# Side-chain changes in a minibinder against a bacterial DUF427 protein

The binder covers a surface of a bacterial DUF427 domain-containing protein that takes in the N-terminal segment, the exposed edge of a strand and a neighbouring helical patch. Every structure and binding effect described here comes from computation, and none has been measured.

Target sequence: MYVRKIIVKSSDGTILAQGNIGKGVVHVEGNYYFDKSLVNFDLIKMMGNGQQYTCPIKRGTCDYYNLVNSNGETVTEEIGWVYEKVNNEMFKLVEHKMAFYSYGRGLDILTEE

Starting binder, 77 residues: DSDAFYKRAAAAVRAFEAKVKKHADEVYLNIVSATDDEAIARIDAKNGNVYIIKITPDPNGDGVIVEIIKSKKGSSQ

Predicted complex (target, then binder):
């Protein structure tokens, strides 16, 4: 099945990110990574505590992001992540892109052919 | 070493993707997994073709071996 478009929605139906595979969206290890220009950063804010994860496979460190409301108040913690540097060339394509959890965070990730 | 493998594996995946794209108009690449001795990628084409490839270090050199471990011809109109 050829997946063309990916849409990430919050539980209230608001679109957090969307785009076409190969045009700013890549699929890596079961996660869709979106160019930052495709992401609604008005509703997404980096976690303030500086929490990071260093992936030994990607050889990169990611920052975590929360869903916020229009007042900047956190609605859902840790909905996604960004790797700003990736040293494993197999995974370089995710660098500077945002991925989202497909479970446990009230998000819907929808695919269209 | 692992860095050399990852670099060569990435190049091999891109080369394979380019070959498929020549016949299929549009493709997308899915990096399924990678460890320091194996990488798995899936290439889906607009014409419905799907390829799953495995890339491993060449034990007899510093290159890689690319194997198509699964493929499917498209059934779309």
């Amino acid at each position: 099945m050829y997946v063309r478009k990916i849409i990430v929605k919050s539980s209230d139906g608001t679109i957090l990110a969307q785009g076409n595979i190969g045009k700013g969206v890549v699929h890596v290890e079961g996660n869709y990574y979106f160019d930052k220009s495709l992401v609604n950063f008005d509703l997404i804010k980096m976690m303030g505590n500086g929490q990071q994860y260093t992936c030994p496979i990607k050889r990169g460190t990611c920052d975590y992001y929360n869903l916020v409301n229009s007042n900047g108040e956190t609605v859902t913690e840790e909905i996604g992540w960004v790797y700003e540097k990736v040293n494993n060339e197999m995974f370089k394509l995710v660098e500077h892109k945002m991925a989202f959890y497909s479970y446990g965070r009230g998000l819907d990730i929808l695919t269209e052919e | 070493d692992s860095d050399a493998f990852y670099k060569r594996a990435a190049a091999a995946v891109r080369a394979f993707e380019a070959k498929v794209k020549k016949h299929a108009d549009e493709v997308y690449l899915n990096i399924v997994s990678a460890t320091d001795d194996e990488a798995i990628a899936r290439i889906d084409a607009k014409n419905g073709n799907v390829y799953i490839i495995k890339i491993t270090p060449d034990p007899n050199g510093d290159g890689v071996i690319v194997e198509i471990i699964k493929s499917k011809k498209g059934s779309s109109q």

In the starting model, the binder's first strand pairs with the backbone of target H27 and E29, while its first helix lies against target N88, E89 and M90. Each step makes one swap in the template, meaning the best design so far, and is judged against it.

## Around the target's helix and N-terminus

Step 1 introduces A9E, which sharply lowers predicted affinity. Binder A9, in helix 1, only grazes target M90, and the glutamate variant has no reliable docked model. A larger, charged side chain may be hard to accommodate beside this nonpolar methionine.

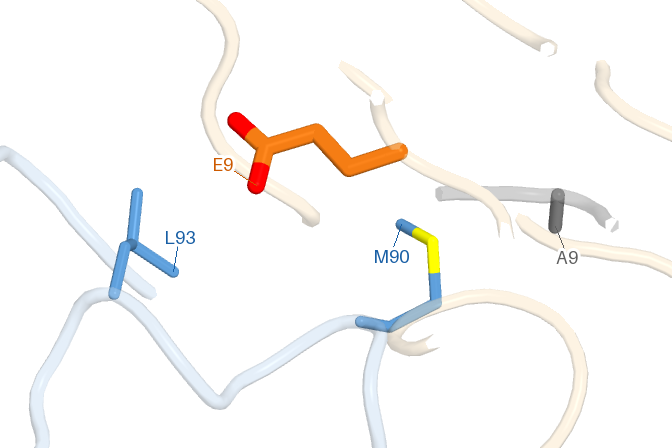
A9E near target M90 and L93, with the variant laid onto the earlier design's pose, the old side chain gray, the new one orange and target residues blue. In every panel, a dashed line is a polar contact in that particular model; the text goes by what most predictions agree on, which may be fewer bonds.

In step 2, swapping in D44M is expected to leave a weaker binder. Binder D44, on strand 2, lies at the fringe of target M1 and Y2. With methionine there, the binder cannot be placed with confidence. A polar group may suit the exposed end of the target chain better, though so light a contact is thin evidence.

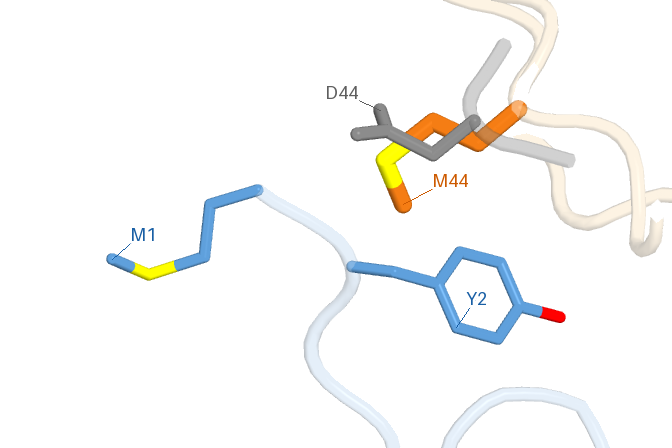
D44M beside target M1 and Y2.

Step 3 concerns A34W, which badly hurts modelled binding. Binder A34, on strand 1, rests against target M90 and F91, and no dependable pose emerges with tryptophan. The patch is hydrophobic, but a site that fits a methyl group probably has no room for an indole ring.

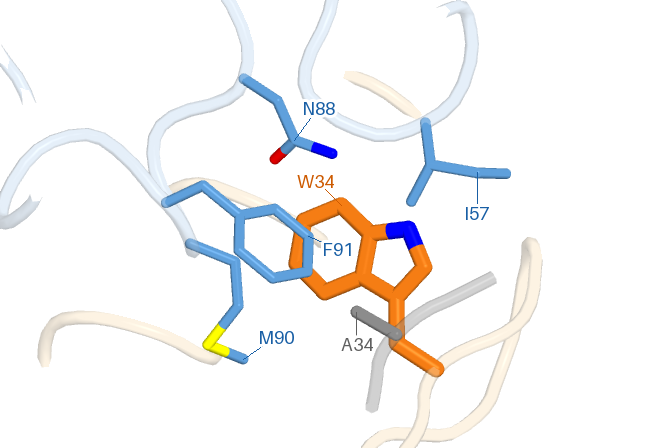
A34W among target I57, N88, M90 and F91.

If A39F is made, as in step 4, binding is predicted to be much poorer. Binder A39 meets target M90 from strand 2, and the phenylalanine variant finds no convincing placement. Excess bulk is again the likely cause. The starting design remains the template.

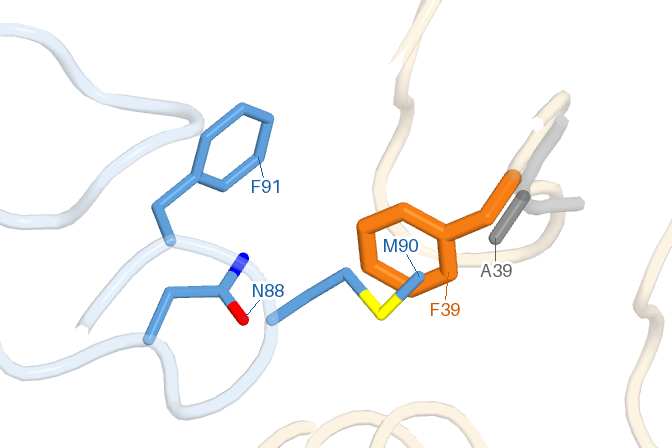
A39F near target N88, M90 and F91.

## Along the paired strand

Relative to the template, N30E in step 5 is predicted to bind better. Binder N30, on strand 1, lies against target H27. Glutamate keeps that contact and adds a hydrogen bond to the backbone of target G30. Its extra methylene plausibly brings an acceptor within reach of the backbone, helping to secure the paired strands. N30E joins the template.

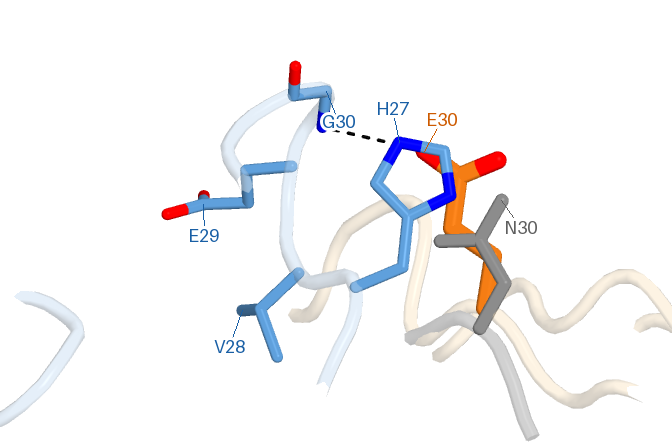
N30E alongside target H27, V28, E29 and G30.

With I31H in step 6, computed binding weakens greatly. Binder I31 forms backbone hydrogen bonds with target H27 and E29, and its side chain nestles among target V28, M90, F91 and L93. The histidine variant yields no trustworthy complex. A flat, polar ring is presumably a poor substitute for a branched hydrocarbon in this greasy pocket.

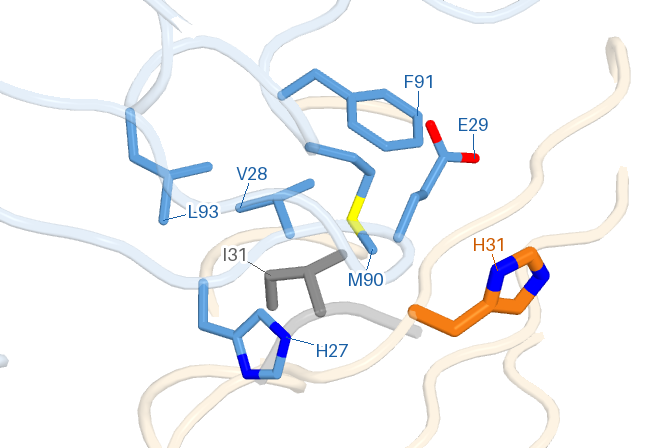
I31H with target H27, V28, E29, M90, F91 and L93.

Step 7 makes L29H, which causes a large fall in predicted affinity. Binder L29, also on strand 1, only brushes target H27, yet its replacement leaves the docking uncertain. The contacts do not explain this. The leucine may instead support the binder's own fold.

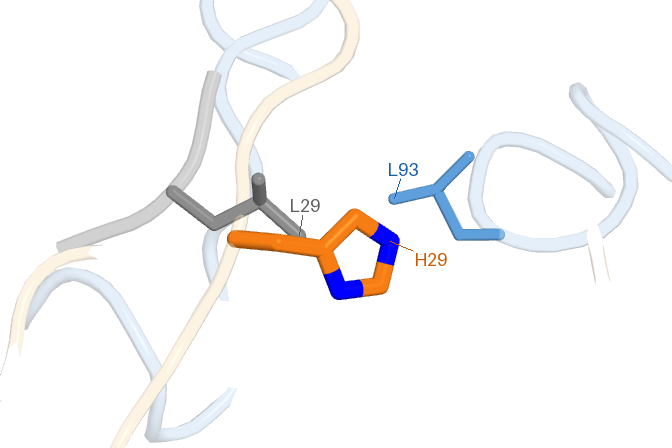
L29H near target L93.

## The binder's helix, loop and sheet

Swapping in K7D at step 8 gives a binder that is expected to be weaker. Binder K7, in helix 1, lies along target E89, so aspartate puts one negative charge close to another. Elsewhere, binder E30 loses its hydrogen bond to target G30, and binder Y6 loses a contact it makes with target R59 in this template. Repulsion from E89 is the simplest explanation. The template stays as it is.

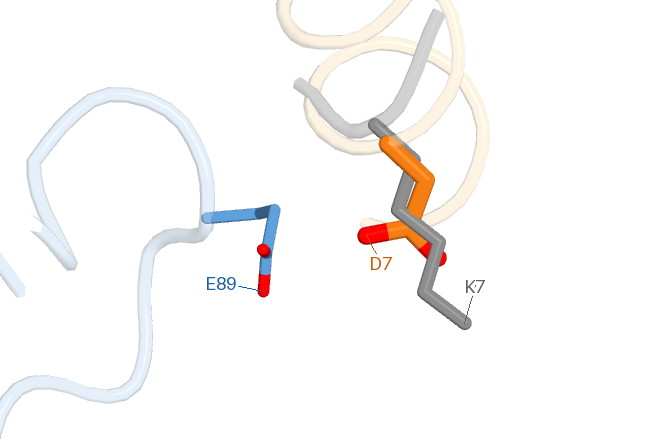
K7D next to target E89.

Step 9 turns to V27M, which is very damaging to modelled binding. Binder V27, in the loop before strand 1, has only marginal contact with target Y2, and the methionine variant cannot be docked reliably. The interface offers no clear cause, although the compact valine may help shape the approach to the strand.

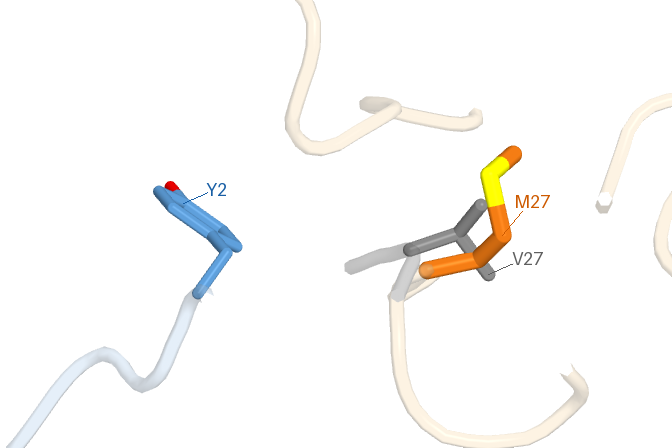
V27M near target Y2.

If A39V is made, in step 10, binding is likely to be poorer according to the model. In this template, binder A39 just reaches target M90, and valine presses against it more fully. However, three other interactions disappear: binder A9 with target M90, binder Y6 with target R59, and a salt bridge from binder E26 to target R4. Together with the larger loss for phenylalanine, this suggests that added bulk here shifts the binder out of its preferred position.

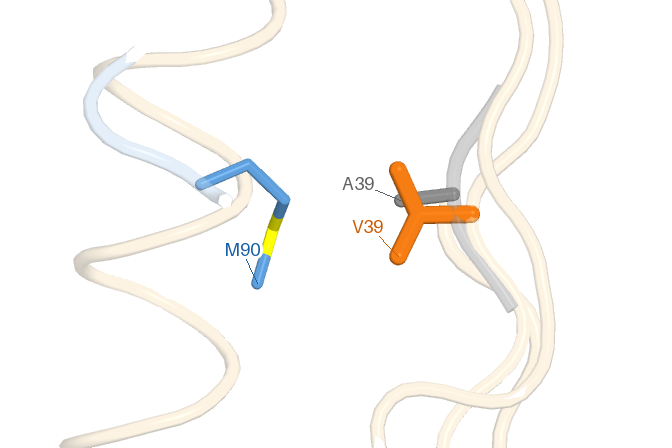
A39V against target M90.

Compared with the template, L29V in step 11 is predicted to bind far worse. Valine skims target H27 much as leucine does, but binder A34 parts from target M90, and binder Y6 from target R59. Since both a polar ring and a smaller hydrocarbon fare badly, the size and shape of leucine may be what positions the binder's surrounding structure.

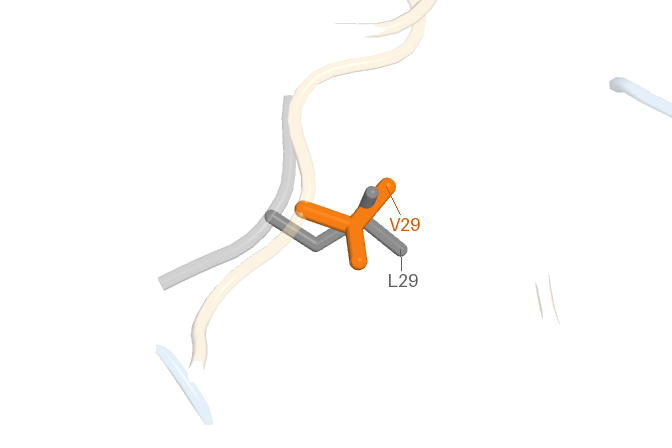
L29V, with no target residue close enough to be drawn.

With E26Y in step 12, predicted binding drops steeply. Binder E26, in the loop, hydrogen-bonds to target Y2 and forms a salt bridge with target R4. The tyrosine variant has no well-defined pose. It removes the charge and adds bulk, so this swap alone cannot show which matters.

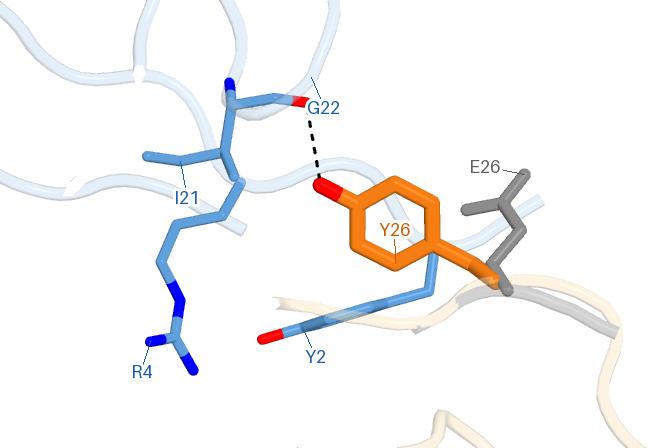
E26Y near target Y2, R4, I21 and G22.

Step 13 brings in D3H, which lowers computed affinity. Binder D3, at the start of helix 1, forms a salt bridge with target R59, whereas histidine scarcely reaches that arginine. Binder Y6 also loses target R59, binder E26 its salt bridge to target R4, and binder Y28 its contact with target V3. A mostly neutral ring probably cannot replace the charge pair that holds this end of the helix.

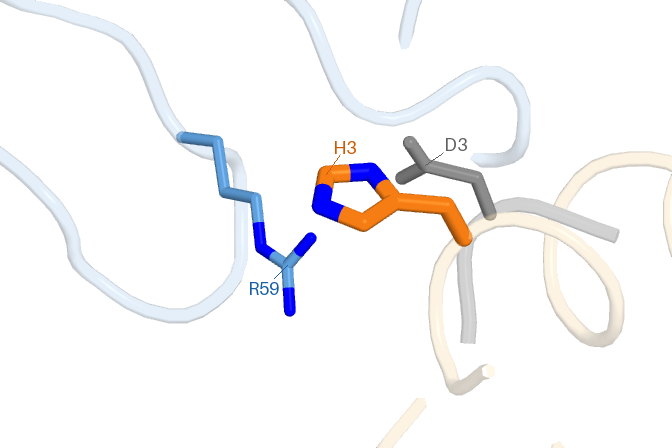
D3H facing target R59.

## Facing the target's N-terminal segment

Swapping in E26Q at step 14 is expected to leave a much weaker binder. Glutamine retains neither the hydrogen bond to target Y2 nor the salt bridge to target R4, and keeps only a faint contact with Y2. The links from binder Y6 to target R59 and from binder E30 to target G30 also go. Glutamine is nearly the size of glutamate, so this result and E26Y together point to the carboxylate as the feature that matters.

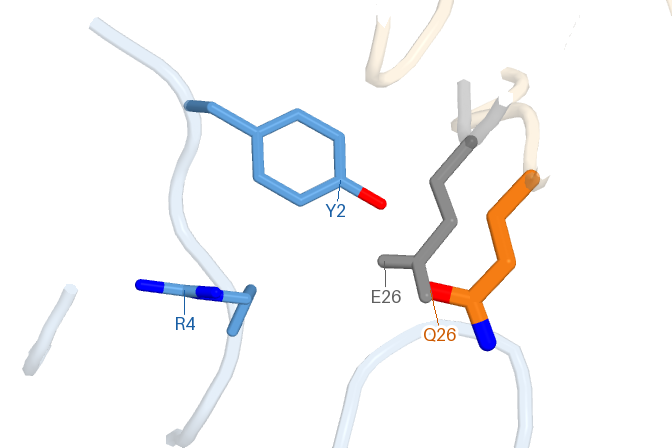
E26Q beside target Y2 and R4.

Step 15 examines Y28H, which helps modelled binding. Binder Y28, on strand 1, sits against target Y2, V3, I21 and H27 and hydrogen-bonds to H27. Histidine stays against Y2 and I21, and forms hydrogen bonds to Y2 and to the backbone of V3 and I21. The smaller ring, whose nitrogens can donate or accept, seems better matched to the exposed backbone here. The gain comes even though binder Y6 loses target R59, so that contact appears dispensable. Y28H is carried forward.

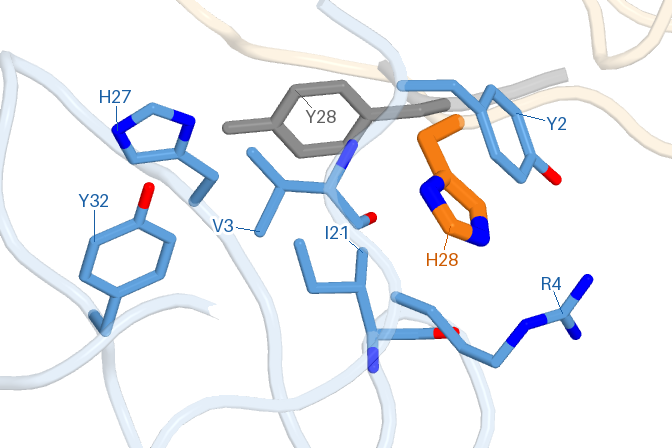
Y28H among target Y2, V3, R4, I21, H27 and Y32.

If A45R is made, as in step 16, binding is predicted to be better. At this strand 2 position, alanine and arginine alike make only glancing contact with target Y2. The gains lie nearby: binder D44 now rests against target M1 and hydrogen-bonds to its backbone, and binder H28 packs against target V3. The arginine's own contacts do not account for the result, and it may act indirectly by settling its neighbours. A45R is kept.

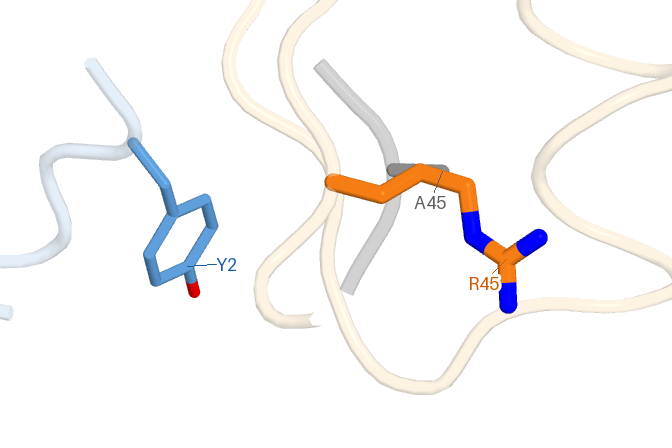
A45R near target Y2.

## The resulting interface

The best design overall carries N30E, Y28H and A45R. It is predicted to bind far better than the starting design, and its interface is modelled with confidence.

Final binder: DSDAFYKRAAAAVRAFEAKVKKHADEVHLEIVSATDDEAIARIDRKNGNVYIIKITPDPNGDGVIVEIIKSKKGSSQ

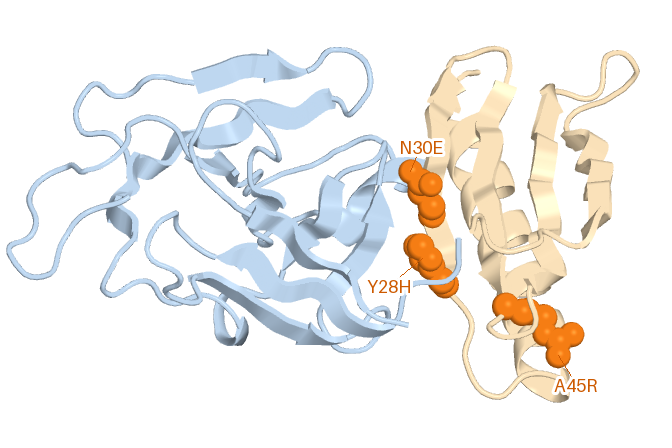
The whole final complex, with the target pale blue, the binder pale orange and the side chains that differ from the start shown as orange spheres.

In this model, binder H28 hydrogen-bonds to target H27 and to the backbone of target M1 and V3. Binder E26 keeps its hydrogen bond to target Y2 and lies against target R4, although that contact is no longer a salt bridge.

## What the target asks of a binder

The predictions favor a binder strand paired with target H27 and E29, with a branched hydrophobic side chain, I31, in the pocket formed by target V28, M90, F91 and L93. Around target M90, they favor alanine at binder positions 9, 34 and 39, where every larger replacement tried does worse.

Toward the edges, the preference is for polar groups matched to their partners. These are binder D3 opposite target R59, binder E26 by target Y2 and R4, and binder H28, E30 and D44 within reach of the target's backbone. Binder K7 suits its place beside target E89. Binder V27, L29 and R45 are also favored, despite making little direct contact.

The changes to avoid, on these predictions, are crowding target M90, putting a polar ring in the hydrophobic pocket, placing an acid beside target E89, and removing the carboxylates at binder positions 3, 26 and 44.